Side-chain changes in a minibinder against a CHRD domain-containing protein

The target is a CHRD domain-containing protein from Bacteroidota, or possibly one domain of it.

Target sequence: MDITIMRKLWVFVLLSAFTACQENENALSNLTGNEVTYALQAGSVYPVSGSVTIKERKDGAAQIVVTLSGTEGNLLHPVHLHLGDIATPDAEIAALLNPVKGNTGTSETTLEMLADETPITYEALIALNACIKVHLADSGPDRDIILAGGNIGSAHINDSGRSRIEFGVCKSE

Starting minibinder sequence: QSPLHHFMAENFTNSDLERMYDYQYSQMRNAFEEKIKGLSGKDKKKAEKEFKKQRKELRHAFARLRKIIKKLRKEKGIRGNA

Every structure and outcome here is a computed prediction, not a measurement.

1. Binder S15, in helix 2, rests against target C170 and K171. Would you say S15D pushes affinity up or down? Prediction: down, so the starting design remains the parent. The mutant has no reliable pose to inspect, but a charged carboxylate may be costly to bury in this spot.

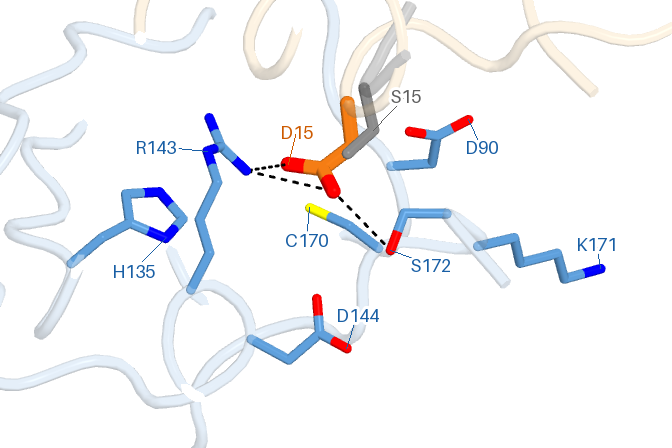
S15D near target C170, K171 and S172, with the old side chain gray, the new one orange and target residues blue. The close-ups each come from a single predicted structure, whose polar contacts are dashed; only those that persist from model to model count as bonds in the text.

2. Binder R29, further along helix 2, lies against target L76. Compare R29P with the parent: which binds more tightly? Prediction: the parent, by a wide margin. The mutant cannot be placed with confidence. Proline lacks a backbone amide hydrogen and probably disrupts this contact-bearing helix.

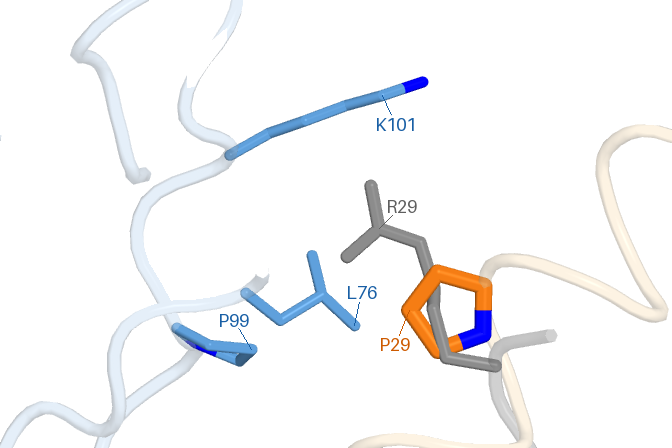
R29P beside target L76, P99 and K101.

3. Binder R59, in helix 3, hydrogen-bonds to target N98 and the backbone of L96. Is R59E affinity-enhancing, affinity-reducing or neutral? Prediction: affinity-reducing. No dependable pose emerges, but glutamate cannot donate hydrogen bonds as arginine does, which may account for the loss.

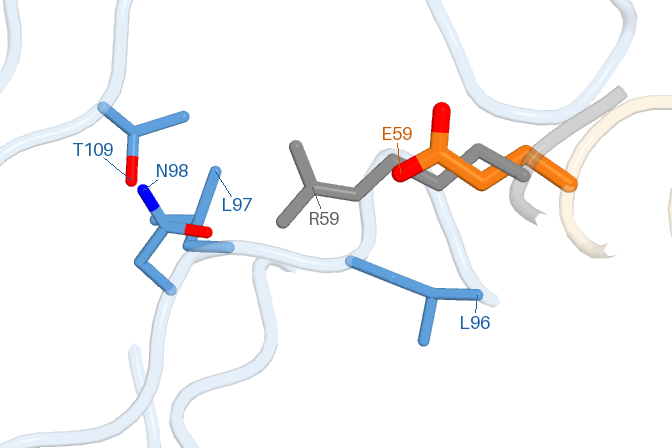
R59E with target L96, N98 and T109.

4. Binder D22, in helix 2, touches target P78, hydrogen-bonds to H80 and forms a salt bridge with R143. With D22E, would the complex be more or less stable? Prediction: far less stable. The mutant's placement is uncertain. Since the charge is unchanged, the extra methylene probably pushes the carboxylate out of a closely fitted site.

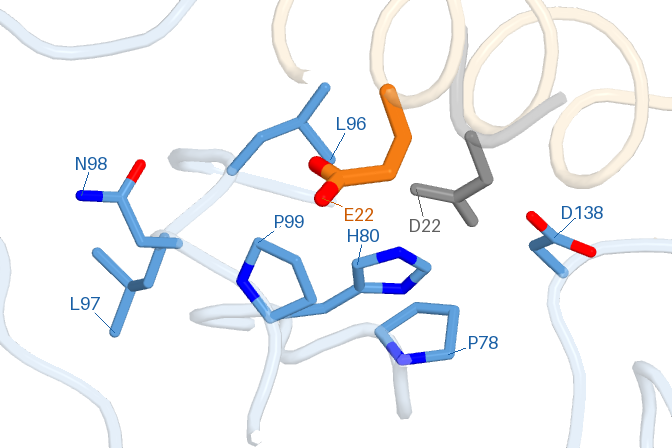
D22E among target P78, H80 and D138.

5. Binder E33, in helix 2, forms a salt bridge with target K101, while binder R55, in helix 3, meets target N98. Do E33D and R55K together improve binding? Prediction: no, a large regression. Both keep their charge and may simply fall short of their partners. With two changes and no trustworthy pose, neither can be singled out.

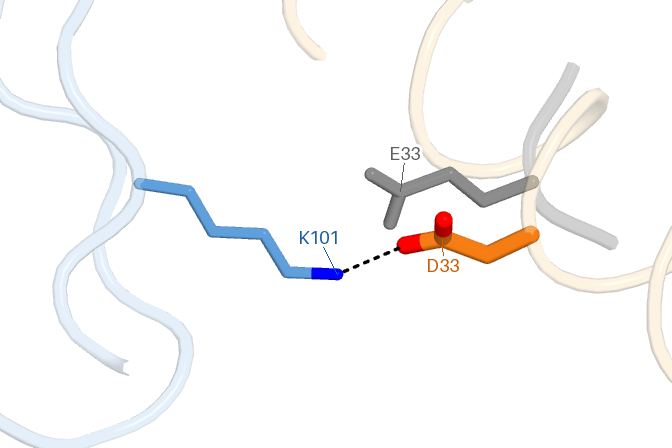
E33D with target K101.

6. Binder A63, in helix 3, sits against target E117. Which way does A63S move affinity? Prediction: neither direction, it seems, and the parent stays. In a shifted pose, serine touches target A115. Binder E18 gains a hydrogen bond to target H80 while binder H60 loses one to target E117, so gains and losses may cancel.

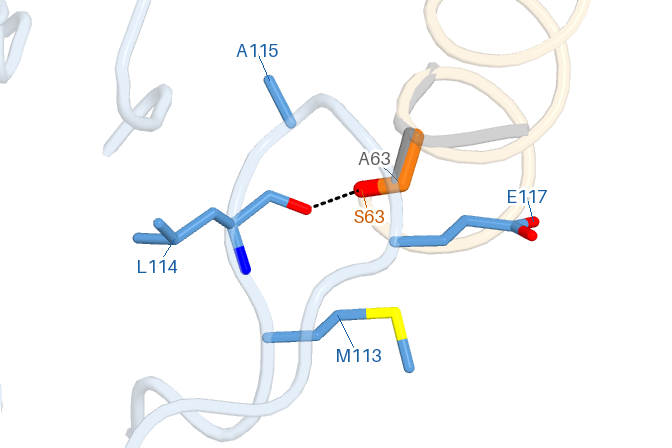
A63S near target A115 and E117, with the parent laid onto the new pose.

7. A63V puts a branched side chain at that same contact with target E117. Which binds more tightly, mutant or parent? Prediction: the parent. The mutant yields no convincing pose. Given that serine is tolerated, valine may be too bulky here, or less comfortable in the helix.

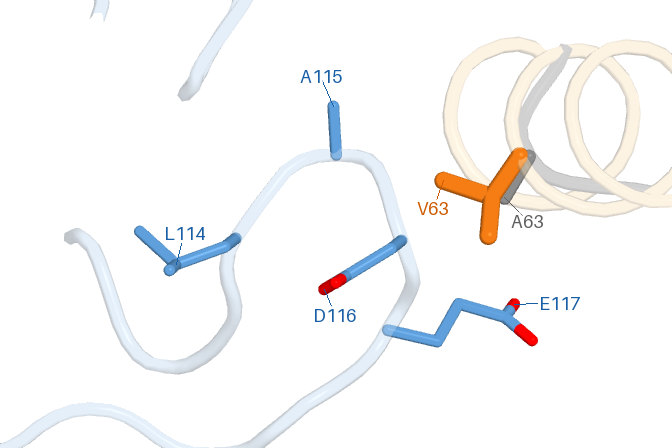
A63V near target A115 and E117, with the mutant laid onto the parent's pose.

8. Binder K67, in helix 3, forms a salt bridge with target E117. How would you classify the effect of K67Y on affinity? Prediction: affinity-reducing. The new contacts are uncertain, but a neutral ring is probably a poor substitute for lysine beside this acidic target loop.

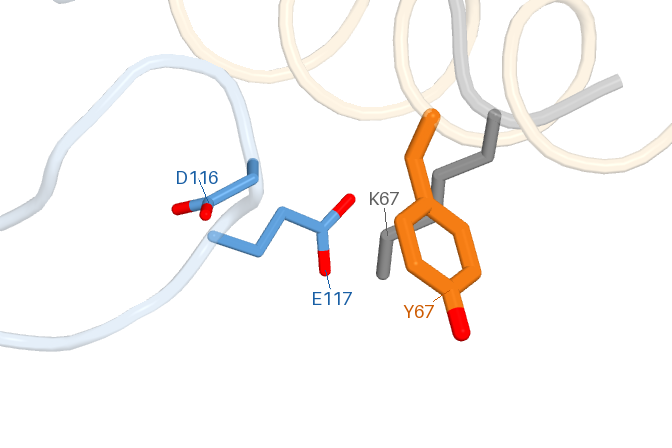
K67Y beside target D116 and E117.

9. Binder Y25, in helix 2, leans on target P99. Would Y25N make the complex more or less stable? Prediction: much less stable. There is no reliable pose to consult. Aromatic rings stack well on proline, and the small, polar asparagine probably cannot replace that surface.

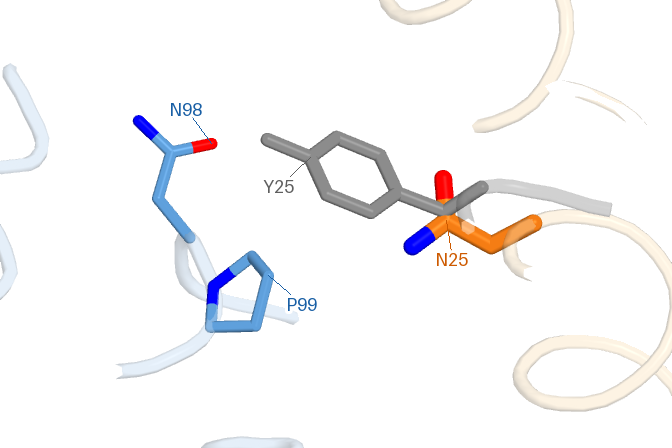
Y25N with target N98 and P99.

10. Return to binder R29 and its contact with target L76. Does R29Y improve binding? Prediction: yes, a large improvement, and this mutant becomes the parent. Tyrosine touches target L76, N98 and P99. The pose shifts, costing binder E18 its salt bridge with target R143, but broader packing by a ring that fits into the helix plausibly outweighs that loss.

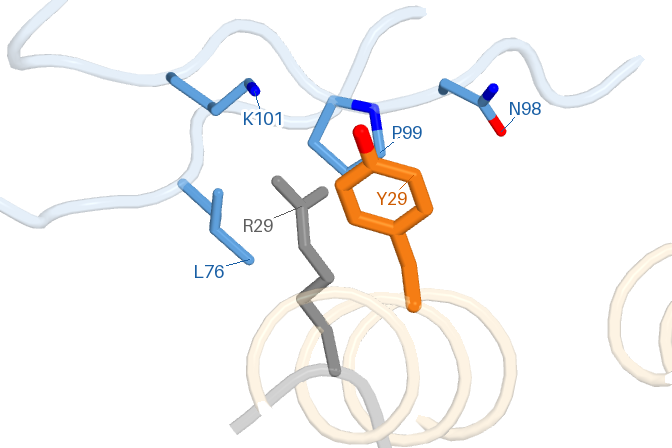
R29Y among target L76, N98, P99 and K101.

11. In the new parent, Y23 of helix 2 lies against target D138 and S139. Does Y23V send affinity up or down? Prediction: apparently neither, so the change is set aside. Valine keeps only the D138 contact. As the pose shifts, binder D22 gains packing with target P78 and D138, which may compensate.

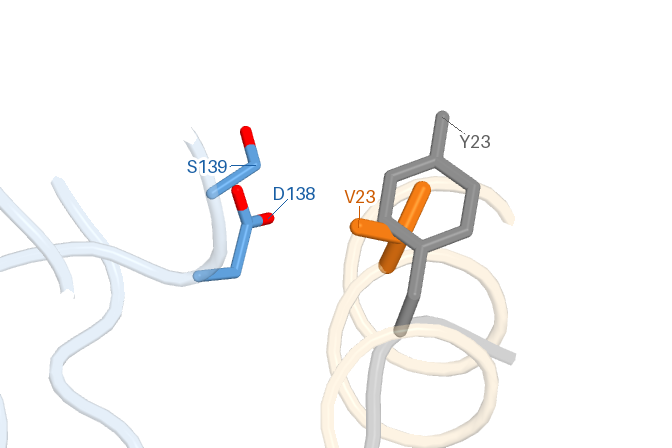
Y23V beside target D138 and S139.

12. Binder R55 now hydrogen-bonds to the backbone of target T110. Set R55A against the parent: which holds the target more tightly? Prediction: the parent. In a shifted pose, alanine only grazes target N98. It is probably too short to engage this part of the surface.

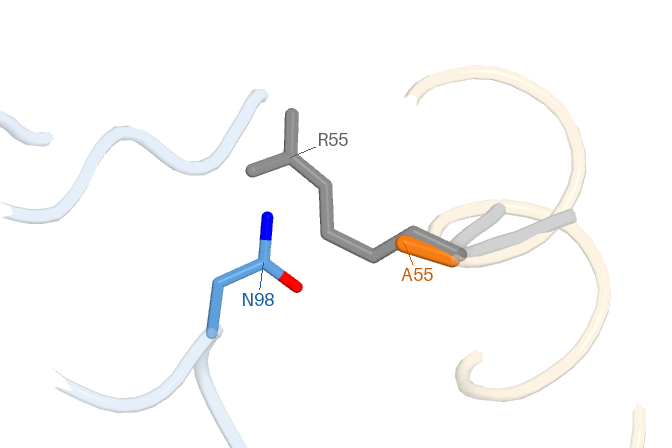
R55A near target N98, with the parent laid onto the new pose.

13. In helix 2, binder N14 just brushes target E92, and binder Q24 has no consistent partner on the target. Is the pair N14D and Q24F affinity-enhancing, affinity-reducing or neutral? Prediction: affinity-reducing. The pose shifts and neither new residue makes a lasting target contact, so the contacts explain little. Repulsion between binder D14 and target E92 is possible, but the changes are not tested separately.

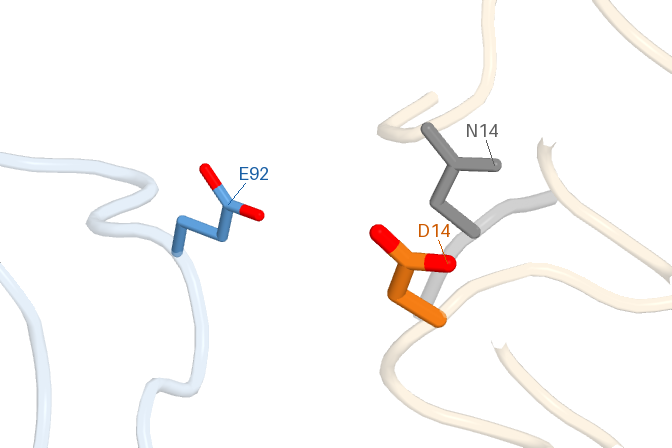
N14D with target E92.

14. Binder R66, in helix 3, forms a salt bridge with target E92. If R66I goes in, is the complex more or less stable? Prediction: more stable, and the change is carried forward. Isoleucine nestles against target I93 and A115, and in the shifted pose binder E18 hydrogen-bonds to target H82. Nonpolar packing may be worth more here than the charge pair it replaces.

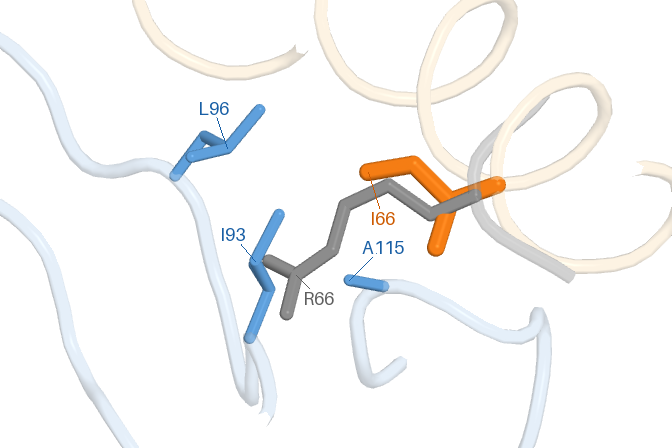
R66I near target I93, L96 and A115, with the earlier parent laid onto the new pose.

15. In this parent, Y23 has no persistent target contact and R55 rests on target N98. Do Y23V and R55E together improve binding? Prediction: yes, an improvement, and both join the parent. Binder E55 still meets target N98, while binder V23 skims target D138 and S139. Binder Y21 gains a hydrogen bond to the backbone of target L97, and binder D22 gains packing with target H80 and D138. These indirect gains may explain the result. Y23V alone was neutral in a different parent, so neither change can take sole credit.

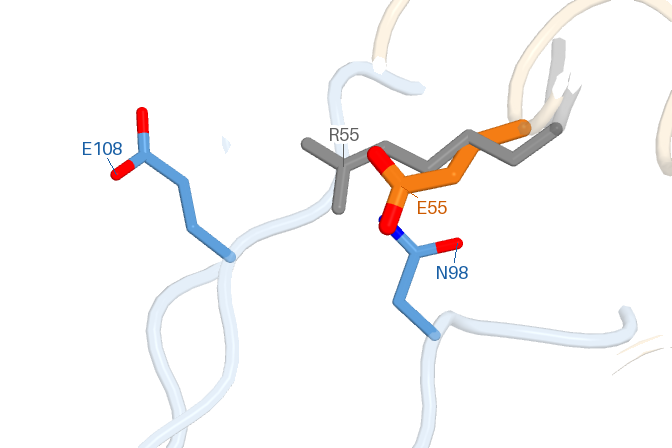
R55E with target N98 and E108.

16. Binder R59 now touches target T109 and hydrogen-bonds to N98 and the backbone of T110. Do you expect R59V to raise or lower affinity? Prediction: lower it, so the parent stands. Valine makes only glancing contact with target L96, and binder Y21 loses its bond to target L97. Together with R59E, this suggests a need for a long hydrogen-bond donor.

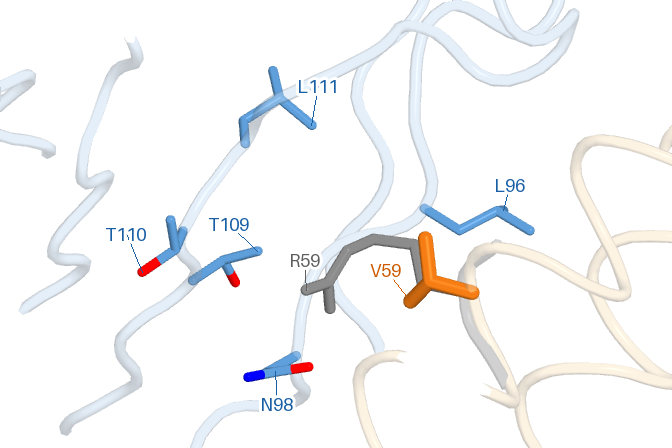
R59V among target L96, N98, T109 and T110.

The best design is mutant 15, which carries Y23V, R29Y, R55E and R66I. Its interface is modelled with confidence, and it is predicted to bind far better than the start.

Final sequence: QSPLHHFMAENFTNSDLERMYDVQYSQMYNAFEEKIKGLSGKDKKKAEKEFKKQEKELRHAFARLIKIIKKLRKEKGIRGNA

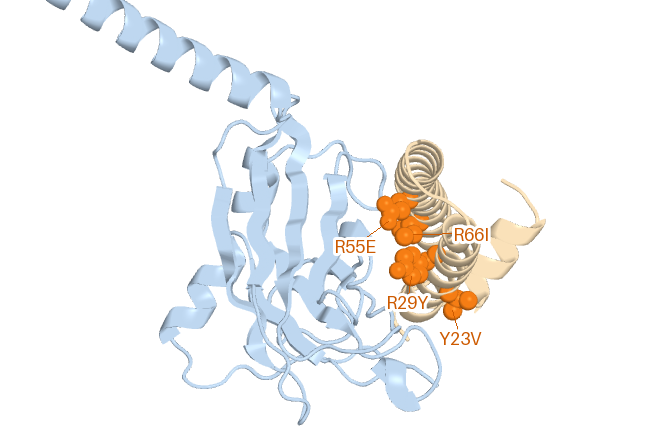
The whole final complex, with the target pale blue, the binder pale orange and side chains that differ from the start as orange spheres.

What, then, does this target want? On binder helix 2, the predictions favor aromatic rings at 25 and 29, against the target patch around L76 and P99. They also favor the short aspartate at 22, which meets target H80 and R143. Binder position 23 accepts either tyrosine or valine.

On binder helix 3, they favor arginine at 59 for target N98 and T110, a small residue at 63 beside target A115, nonpolar isoleucine at 66 against target I93 and A115, and lysine at 67 for target E117. Binder position 55 seems to need enough length to reach target N98, though not a positive charge.

The predictions argue against proline within binder helix 2, an acid at 15 or 59, a longer acid at 22, valine at 59 or 63, and giving up the ring at 25 or the charge at 67. Keeping a charge is no guarantee of keeping the fit, as D22E and the E33D and R55K pair both suggest.